Q: The target is the cadmium resistance transcriptional regulatory protein CadC.

Target sequence: MKSKEAVQALSALAQESRLEVFRLLVRCGEEGLAAGQIAEQLDVPPATMSFHLKELTRAGLIEQRREGRSLIYTLDFKGMRSLLAYLTEDCCQGHPELCPPDYSKSDCRGSARSRGRKQKRM

Starting minibinder: SSAFRDMLIRRFRSLVAFYRSLLLSADPEDRRALEEKIAEMERLIDALERAEEEEEEDEEEGERREPRIMAEMIPVLFQMRAIMARMIARNQ

The two are predicted to dock like this:
């Protein structure tokens, strides 16, 4: 995932209503929900929900499919996995000054570098 | 698929260790909030490990547990990051 795409995803989830939309769709699984159903369950005006759904879609966090006349929203698991890989890559979460000196870098390096003897991938 | 899952579990365990290291310097309110989210994340890590052992049954039912567990980790991580940001702001 490129840094620009990651910033868009982080920005999309940094708003309370959009985070709650994401959590709701996690619970719904592959079945998903239409925009009206999401708006109703979260008690959010339809126009506001439409904006939130567009932001989450642009960020690659949700996707839509057509079922008859309805657009059904589900999680975009490819985008989700990419975001997870990006967010977890830095074990100090962007704050190296907060990492304990005795384990933070060695833990990250241990998981990336100190595997048995081989320096091959793996 | 299995390689990505194993990598993610290792990385989240490292992240939990990082966030635990912040507890010693947190005031009581932030400590309680962060401990709560750490416990939540630990449950999700354990569930992710168990999901591999149970996926064959879930595939027959057409729904997988692993992607849902991974998706749930995102909001919990964001909550942990928010608590950290609050702690940093108090030190300024």
């Amino acid at each position: 995932m490129k840094s620009k795409e990651a910033v868009q995803a982080l920005s999309a989830l940094a708003q309370e209503s959009r985070l709650e939309v994401f959590r709701l769709l996690v619970r719904c699984g592959e079945e998903g929900l239409a925009a009206g159903q999401i708006a109703e369950q979260l008690d959010v005006p339809p126009a506001t929900m439409s904006f939130h759904l567009k932001e989450l879609t642009r960020a690659g966090l949700i996707e839509q499919r057509r079922e008859g006349r309805s657009l059904i929203y589900t999680l975009d698991f490819k985008g989700m996995r990419s975001l997870l890989a990006y967010l977890t890559e830095d074990c100090c979460q962007g704050h190296p000054e907060l990492c304990p000196p005795d384990y933070s870098k060695s833990d990250c390096r241990g998981s990336a570098r100190s595997r048995g003897r081989k320096q091959k991938r793996m | 698929s299995s390689a990505f899952r194993d990598m993610l579990i290792r990385r989240f365990r490292s992240l939990v260790a990082f966030y635990r290291s912040l507890l010693l310097s947190a005031d009581p309110e932030d400590r309680r909030a962060l401990e709560e989210k750490i416990a939540e994340m630990e449950r999700l890590i354990d569930a992710l490990e168990r999901a591999e052992e149970e996926e064959e049954e879930d595939e027959e039912e057409g729904e997988r547990r692993e992607p849902r567990i991974m998706a749930e980790m995102i909001p919990v991580l964001f909550q942990m990051r928010a608590i950290m940001a609050r702690m940093i702001a108090r030190n300024q």

Every structure here is predicted, and every statement about binding is inferred from those structures rather than measured.

What do the binder mutations A71L and P75S do?

A: Computed binding goes down sharply. In the binder's third helix, A71 rests against the target's V26 and M80, and P75 against its F22 and R23. The mutant has no reliable placement, so crowding by the larger leucine is only a guess.

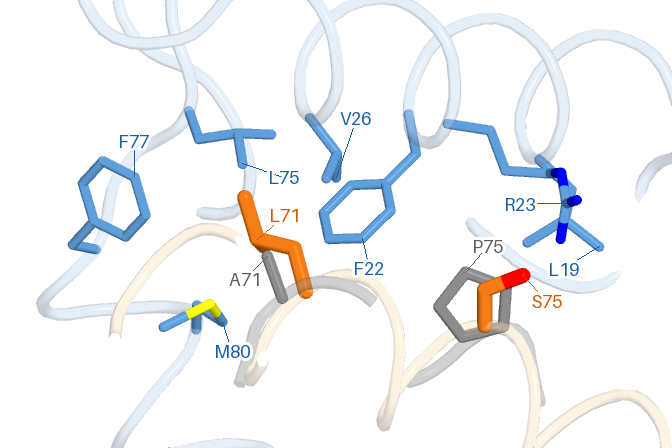
A71L and P75S overlaid on the earlier pose near target F22, R23, V26 and M80, with old side chains gray, new ones orange and target residues blue. These views use one predicted model apiece and draw its polar contacts as dashes; the discussion ignores those that don't recur across predictions.

Q: What about Q79D with M84H, again from the starting design?

A: This design is predicted to bind more weakly. Aspartate turns a glancing contact with the target's R23 into a salt bridge, but histidine loses methionine's contact with target H95. The binder also shifts, and its Y19 loses a hydrogen bond to target Q93.

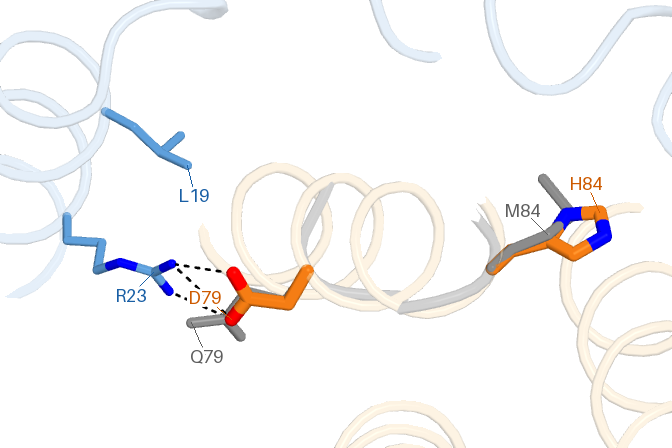
Q79D and M84H with target L19 and R23, the old binder overlaid on the new pose.

Q: And F12Q with F18W, in the first helix?

A: The pair is computed to be very unfavorable, with no dependable pose. Originally, binder F12 covers target L84 and T88, while binder F18 nestles among target C92, Q93, L98 and C99. Glutamine may be too polar, or tryptophan too large.

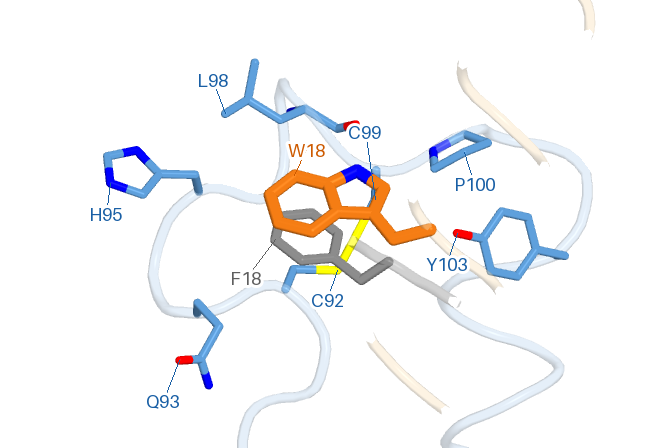
F18W overlaid on the earlier pose beside target C92, Q93, L98 and C99.

Q: How do M73F and P75E fare?

A: Computed binding goes down. Either side chain at binder position 73 only grazes target L84. The glutamate forms a salt bridge with target R23 but gives up proline's contact with target F22, and binder Y19 leaves target Q93. The charge pair may not repay those losses.

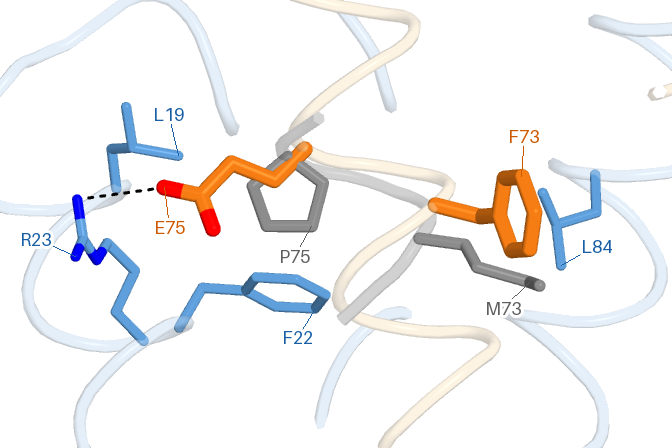
M73F and P75E with target F22, R23 and L84.

Q: What happens with R11W and R68N?

A: The design is far inferior by the score and cannot be placed with confidence. Binder R68 only skims the target, whereas binder R11 hydrogen-bonds to target T88 and the backbone of A85. Tryptophan cannot reproduce that arrangement, making it the likelier cause.

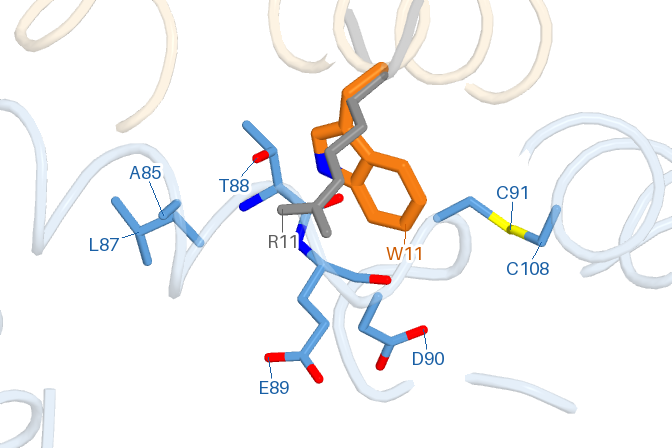
R11W overlaid on the earlier pose near target A85, T88 and E89.

Q: How about A71T with I74R?

A: Predicted binding is much weaker, and no trustworthy pose emerges. Binder I74 sits in a hydrophobic patch formed by target F22, M80, L83 and L84. Burying a charge there is probably costly, and threonine adds bulk nearby.

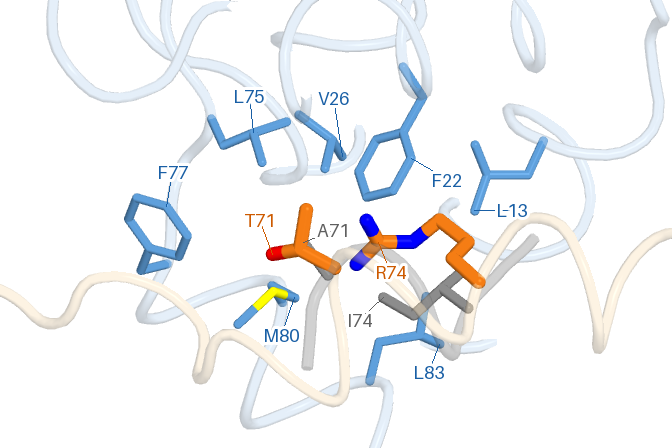
A71T and I74R overlaid on the earlier pose near target F22, V26, M80 and L83.

Q: What if A71L comes with F4L?

A: Computed binding drops steeply. Binder position 4 keeps touching target R81, while the leucine at 71 leaves target M80 and reaches F22 and R23. Binder R11 loses its hydrogen bond to target T88, and binder L15 loses contacts too, suggesting that bulk at 71 disturbs the wider fit.

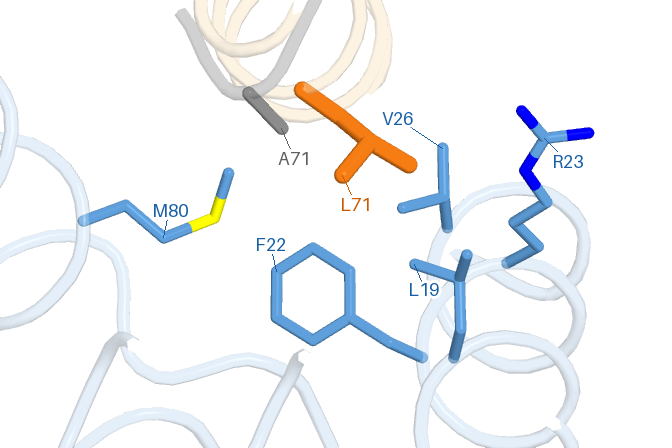
A71L near target F22, R23, V26 and M80, the old binder overlaid on the new pose.

Q: And I74V with M84R?

A: Computed binding is about unchanged, so the starting design remains the best design so far. Valine keeps isoleucine's contacts with target F22, M80 and L84, though not L83. Arginine loses the contact with target H95, which suggests that this contact is dispensable.

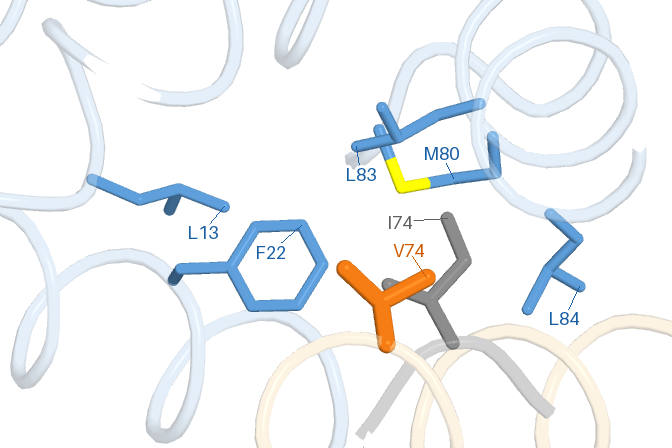
I74V among target F22, M80, L83 and L84.

Q: What do P67K and A71G do?

A: This design is predicted to bind more tightly and becomes the best design so far, so both mutations carry forward. Lysine keeps proline's contact with target F77 and adds a salt bridge to target E30. Glycine only brushes target V26 and M80, where alanine was packed, perhaps letting the helix settle. Their separate contributions are unknown.

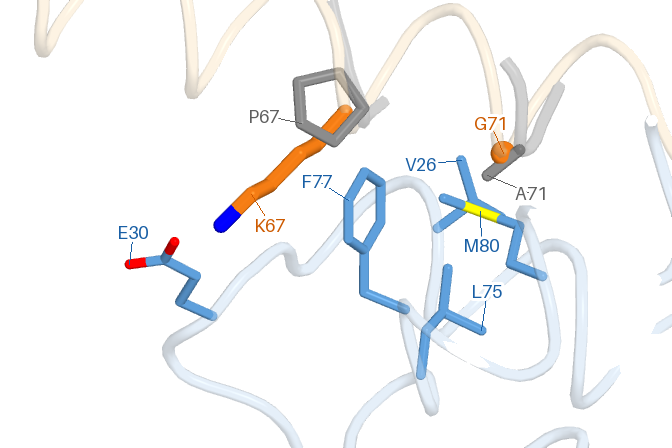
P67K and A71G with target V26, E30, F77 and M80.

Q: From there, what about G71A and P75I?

A: The result is inferior by the score. Alanine presses on target F22, V26 and M80, and isoleucine keeps proline's partners, target F22 and R23. Binder R81 loses contact with target L87, but the contacts offer no clear explanation.

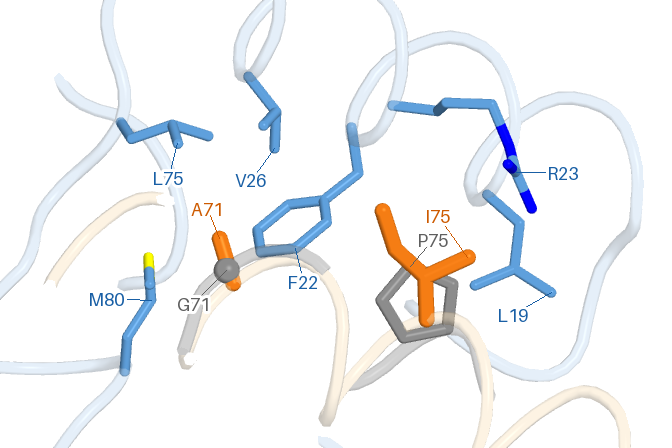
G71A and P75I with target F22, R23, V26 and M80.

Q: How does F78W with M84S compare?

A: It is computed to be unfavorable. Binder F78 lies against target L10, L13 and A14, and tryptophan loses L13, perhaps because its larger ring fits less neatly. Serine also gives up methionine's contacts with target Q93 and H95.

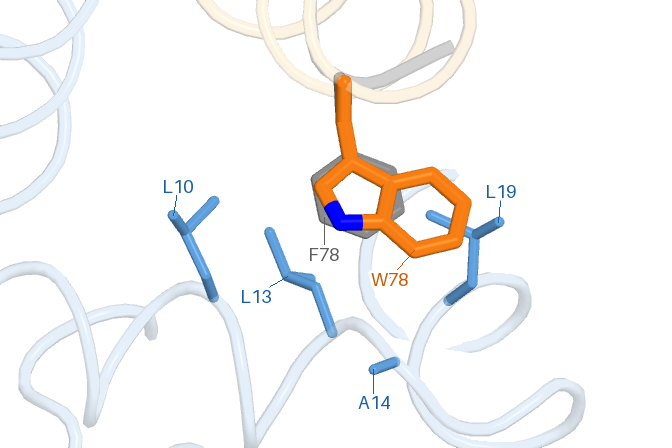
F78W beside target L10, L13, A14 and L19.

Q: What comes of F4V and R11F?

A: Computed binding falls a long way, leaving no credible pose. Valine shortens the side chain that meets target R81, and a phenylalanine ring cannot supply arginine's hydrogen bonds to target A85 and T88. Either could contribute.

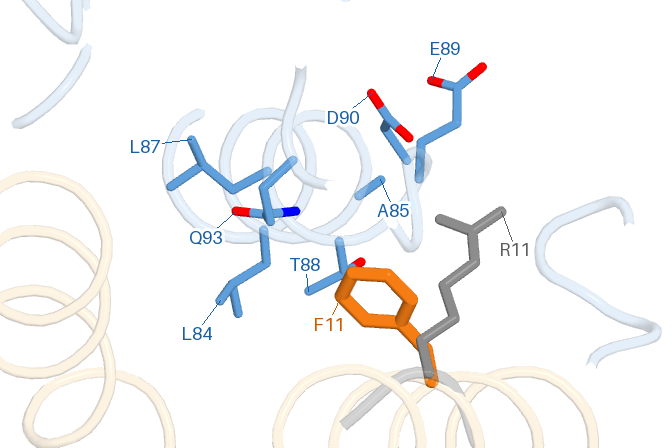
R11F overlaid on the earlier pose near target A85, T88 and E89.

Q: And F4L with P75G?

A: The design is predicted to bind much more weakly. Glycine hardly reaches target F22 and R23, and binder position 4 moves from target R81 to A85. The pose shifts and binder R11 loses its original hydrogen bonds. A side chain at 75 may help seat the binder.

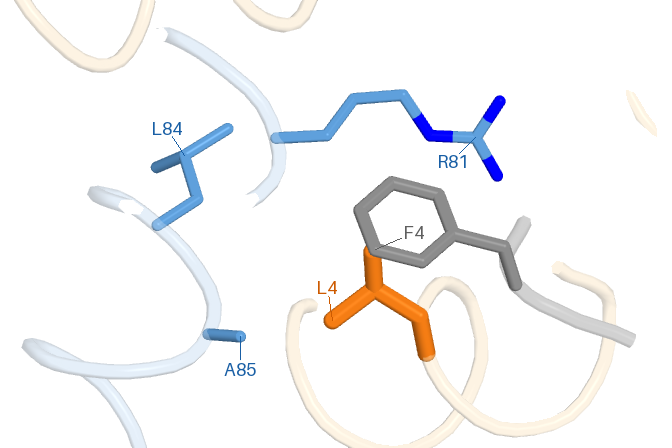
F4L with target R81, L84 and A85.

Q: What about M70F and M84H?

A: Together they are computed to be strongly unfavorable. Phenylalanine keeps the contacts with target F77 and L84, while histidine lets go of target Q93 and H95. In the shifted pose, binder F18 loses target C92 and C99, and binder L22 loses target L98. A looser hold on that loop may explain the drop.

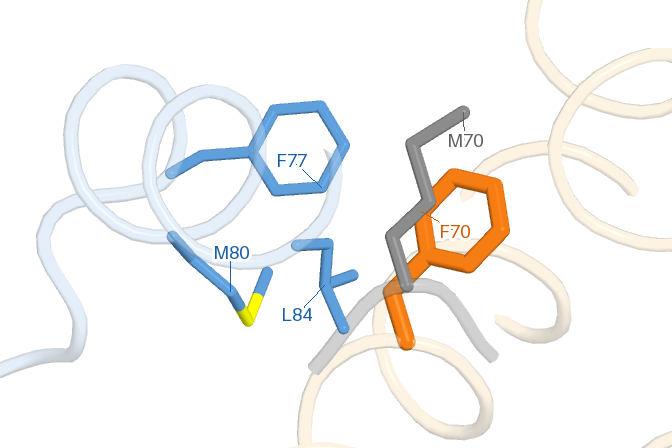
M70F beside target F77, M80 and L84.

Q: How do R11K and R68W do?

A: Computed binding goes down. Where arginine grazed target V26, tryptophan spreads over V26, G29, E30, L75 and F77. Lysine keeps the positive charge and still touches target T88, but loses the hydrogen bonds to it and to A85. Charge alone seems insufficient at binder position 11.

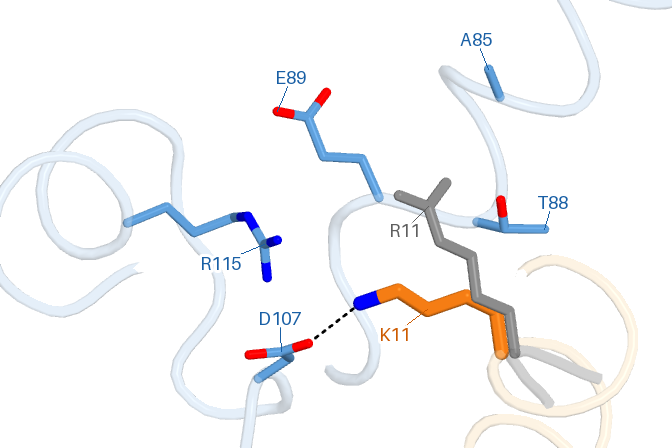
R11K near target A85, T88 and E89.

Q: What if P75I comes with Q79H?

A: Computed binding goes up, and both mutations join the best design so far. Isoleucine holds the contacts with target F22 and R23, while histidine hydrogen-bonds to R23, which glutamine only skimmed. That bond plausibly helps, but P75I also appears in an inferior design with G71A, and neither mutation is tested alone.

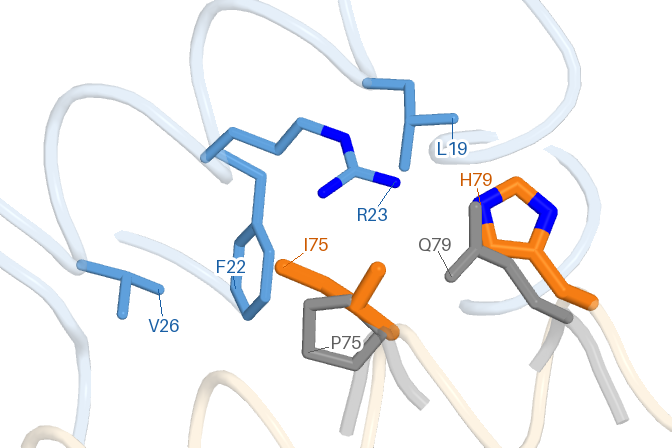
P75I and Q79H with target L19, F22, R23 and V26.

Q: And G71L with M84I?

A: That design is far inferior by the score. Isoleucine preserves the contact with target H95. Leucine pushes against target F22, R23 and V26, where glycine took almost no room, and binder K67 loses its salt bridge to target E30. The leucine may be propping the helix away.

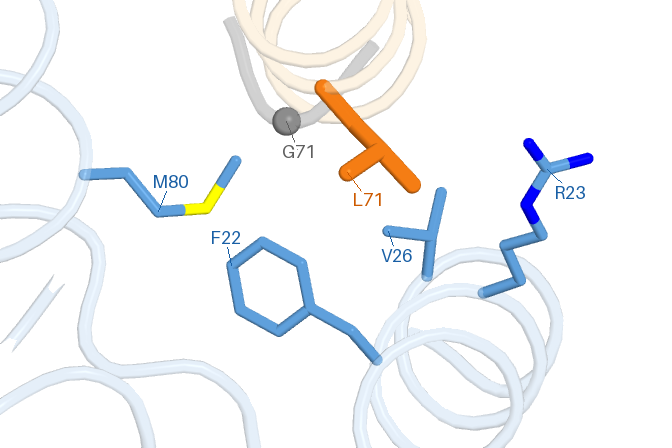
G71L beside target F22, R23, V26 and M80.

Q: What do L8I and R11L do?

A: Predicted binding weakens greatly, and the pose is uncertain. Isoleucine reshapes the side chain lying on target L84, while leucine removes the group that hydrogen-bonds to target A85 and T88. Other mutations of binder R11 point to the latter as the likelier problem.

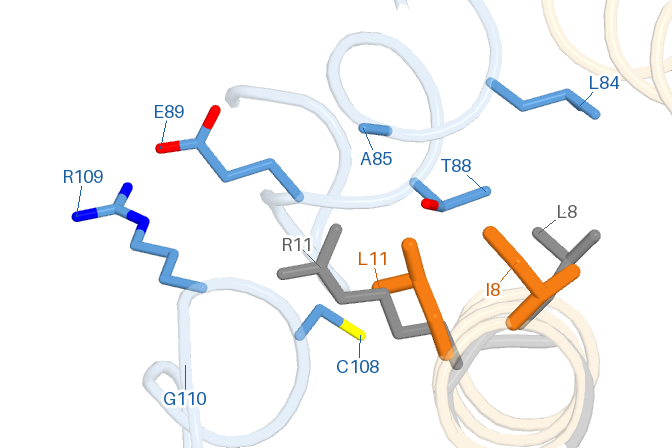
L8I and R11L overlaid on the earlier pose near target L84, A85, T88 and E89.

Q: Which design is best overall?

A: The one carrying P67K, A71G, P75I and Q79H. It is predicted to bind far more tightly than the starting design, with a confidently modelled interface.

Its sequence is: SSAFRDMLIRRFRSLVAFYRSLLLSADPEDRRALEEKIAEMERLIDALERAEEEEEEDEEEGERREKRIMGEMIIVLFHMRAIMARMIARNQ

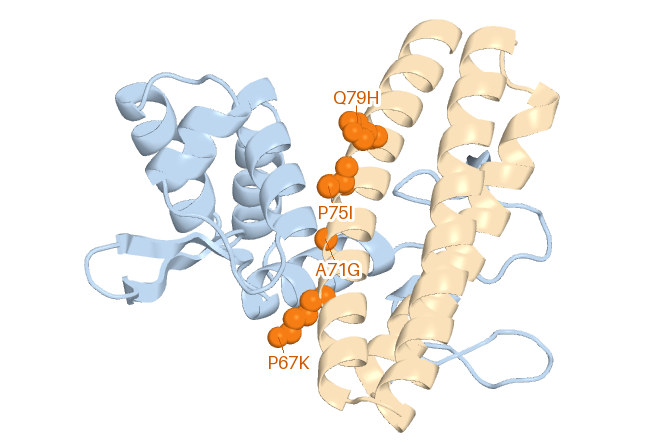
The whole final complex, with the target pale blue, the binder pale orange and side chains that differ from the start as orange spheres.

Q: What does this target want from a binder?

A: Mutations come in pairs, so lessons about single positions are inferences. In the binder's first helix, the predictions favor arginine at 11, hydrogen-bonding to target A85 and T88, with hydrophobic L8, F12, L15 and F18 lying along the target from L84 to C99.

In the third helix, they favor isoleucine or valine at 74 for the patch around target F22 and M80, and phenylalanine at 78 near target L13. They also favor lysine at 67, reaching target E30, together with glycine at 71, and isoleucine at 75 together with histidine at 79, both meeting target R23.

They argue against replacing binder R11, adding bulk at 71, burying a charge at 74, or putting glycine, serine or glutamate at 75. A new salt bridge or a broader contact may not help if the rest of the interface loosens.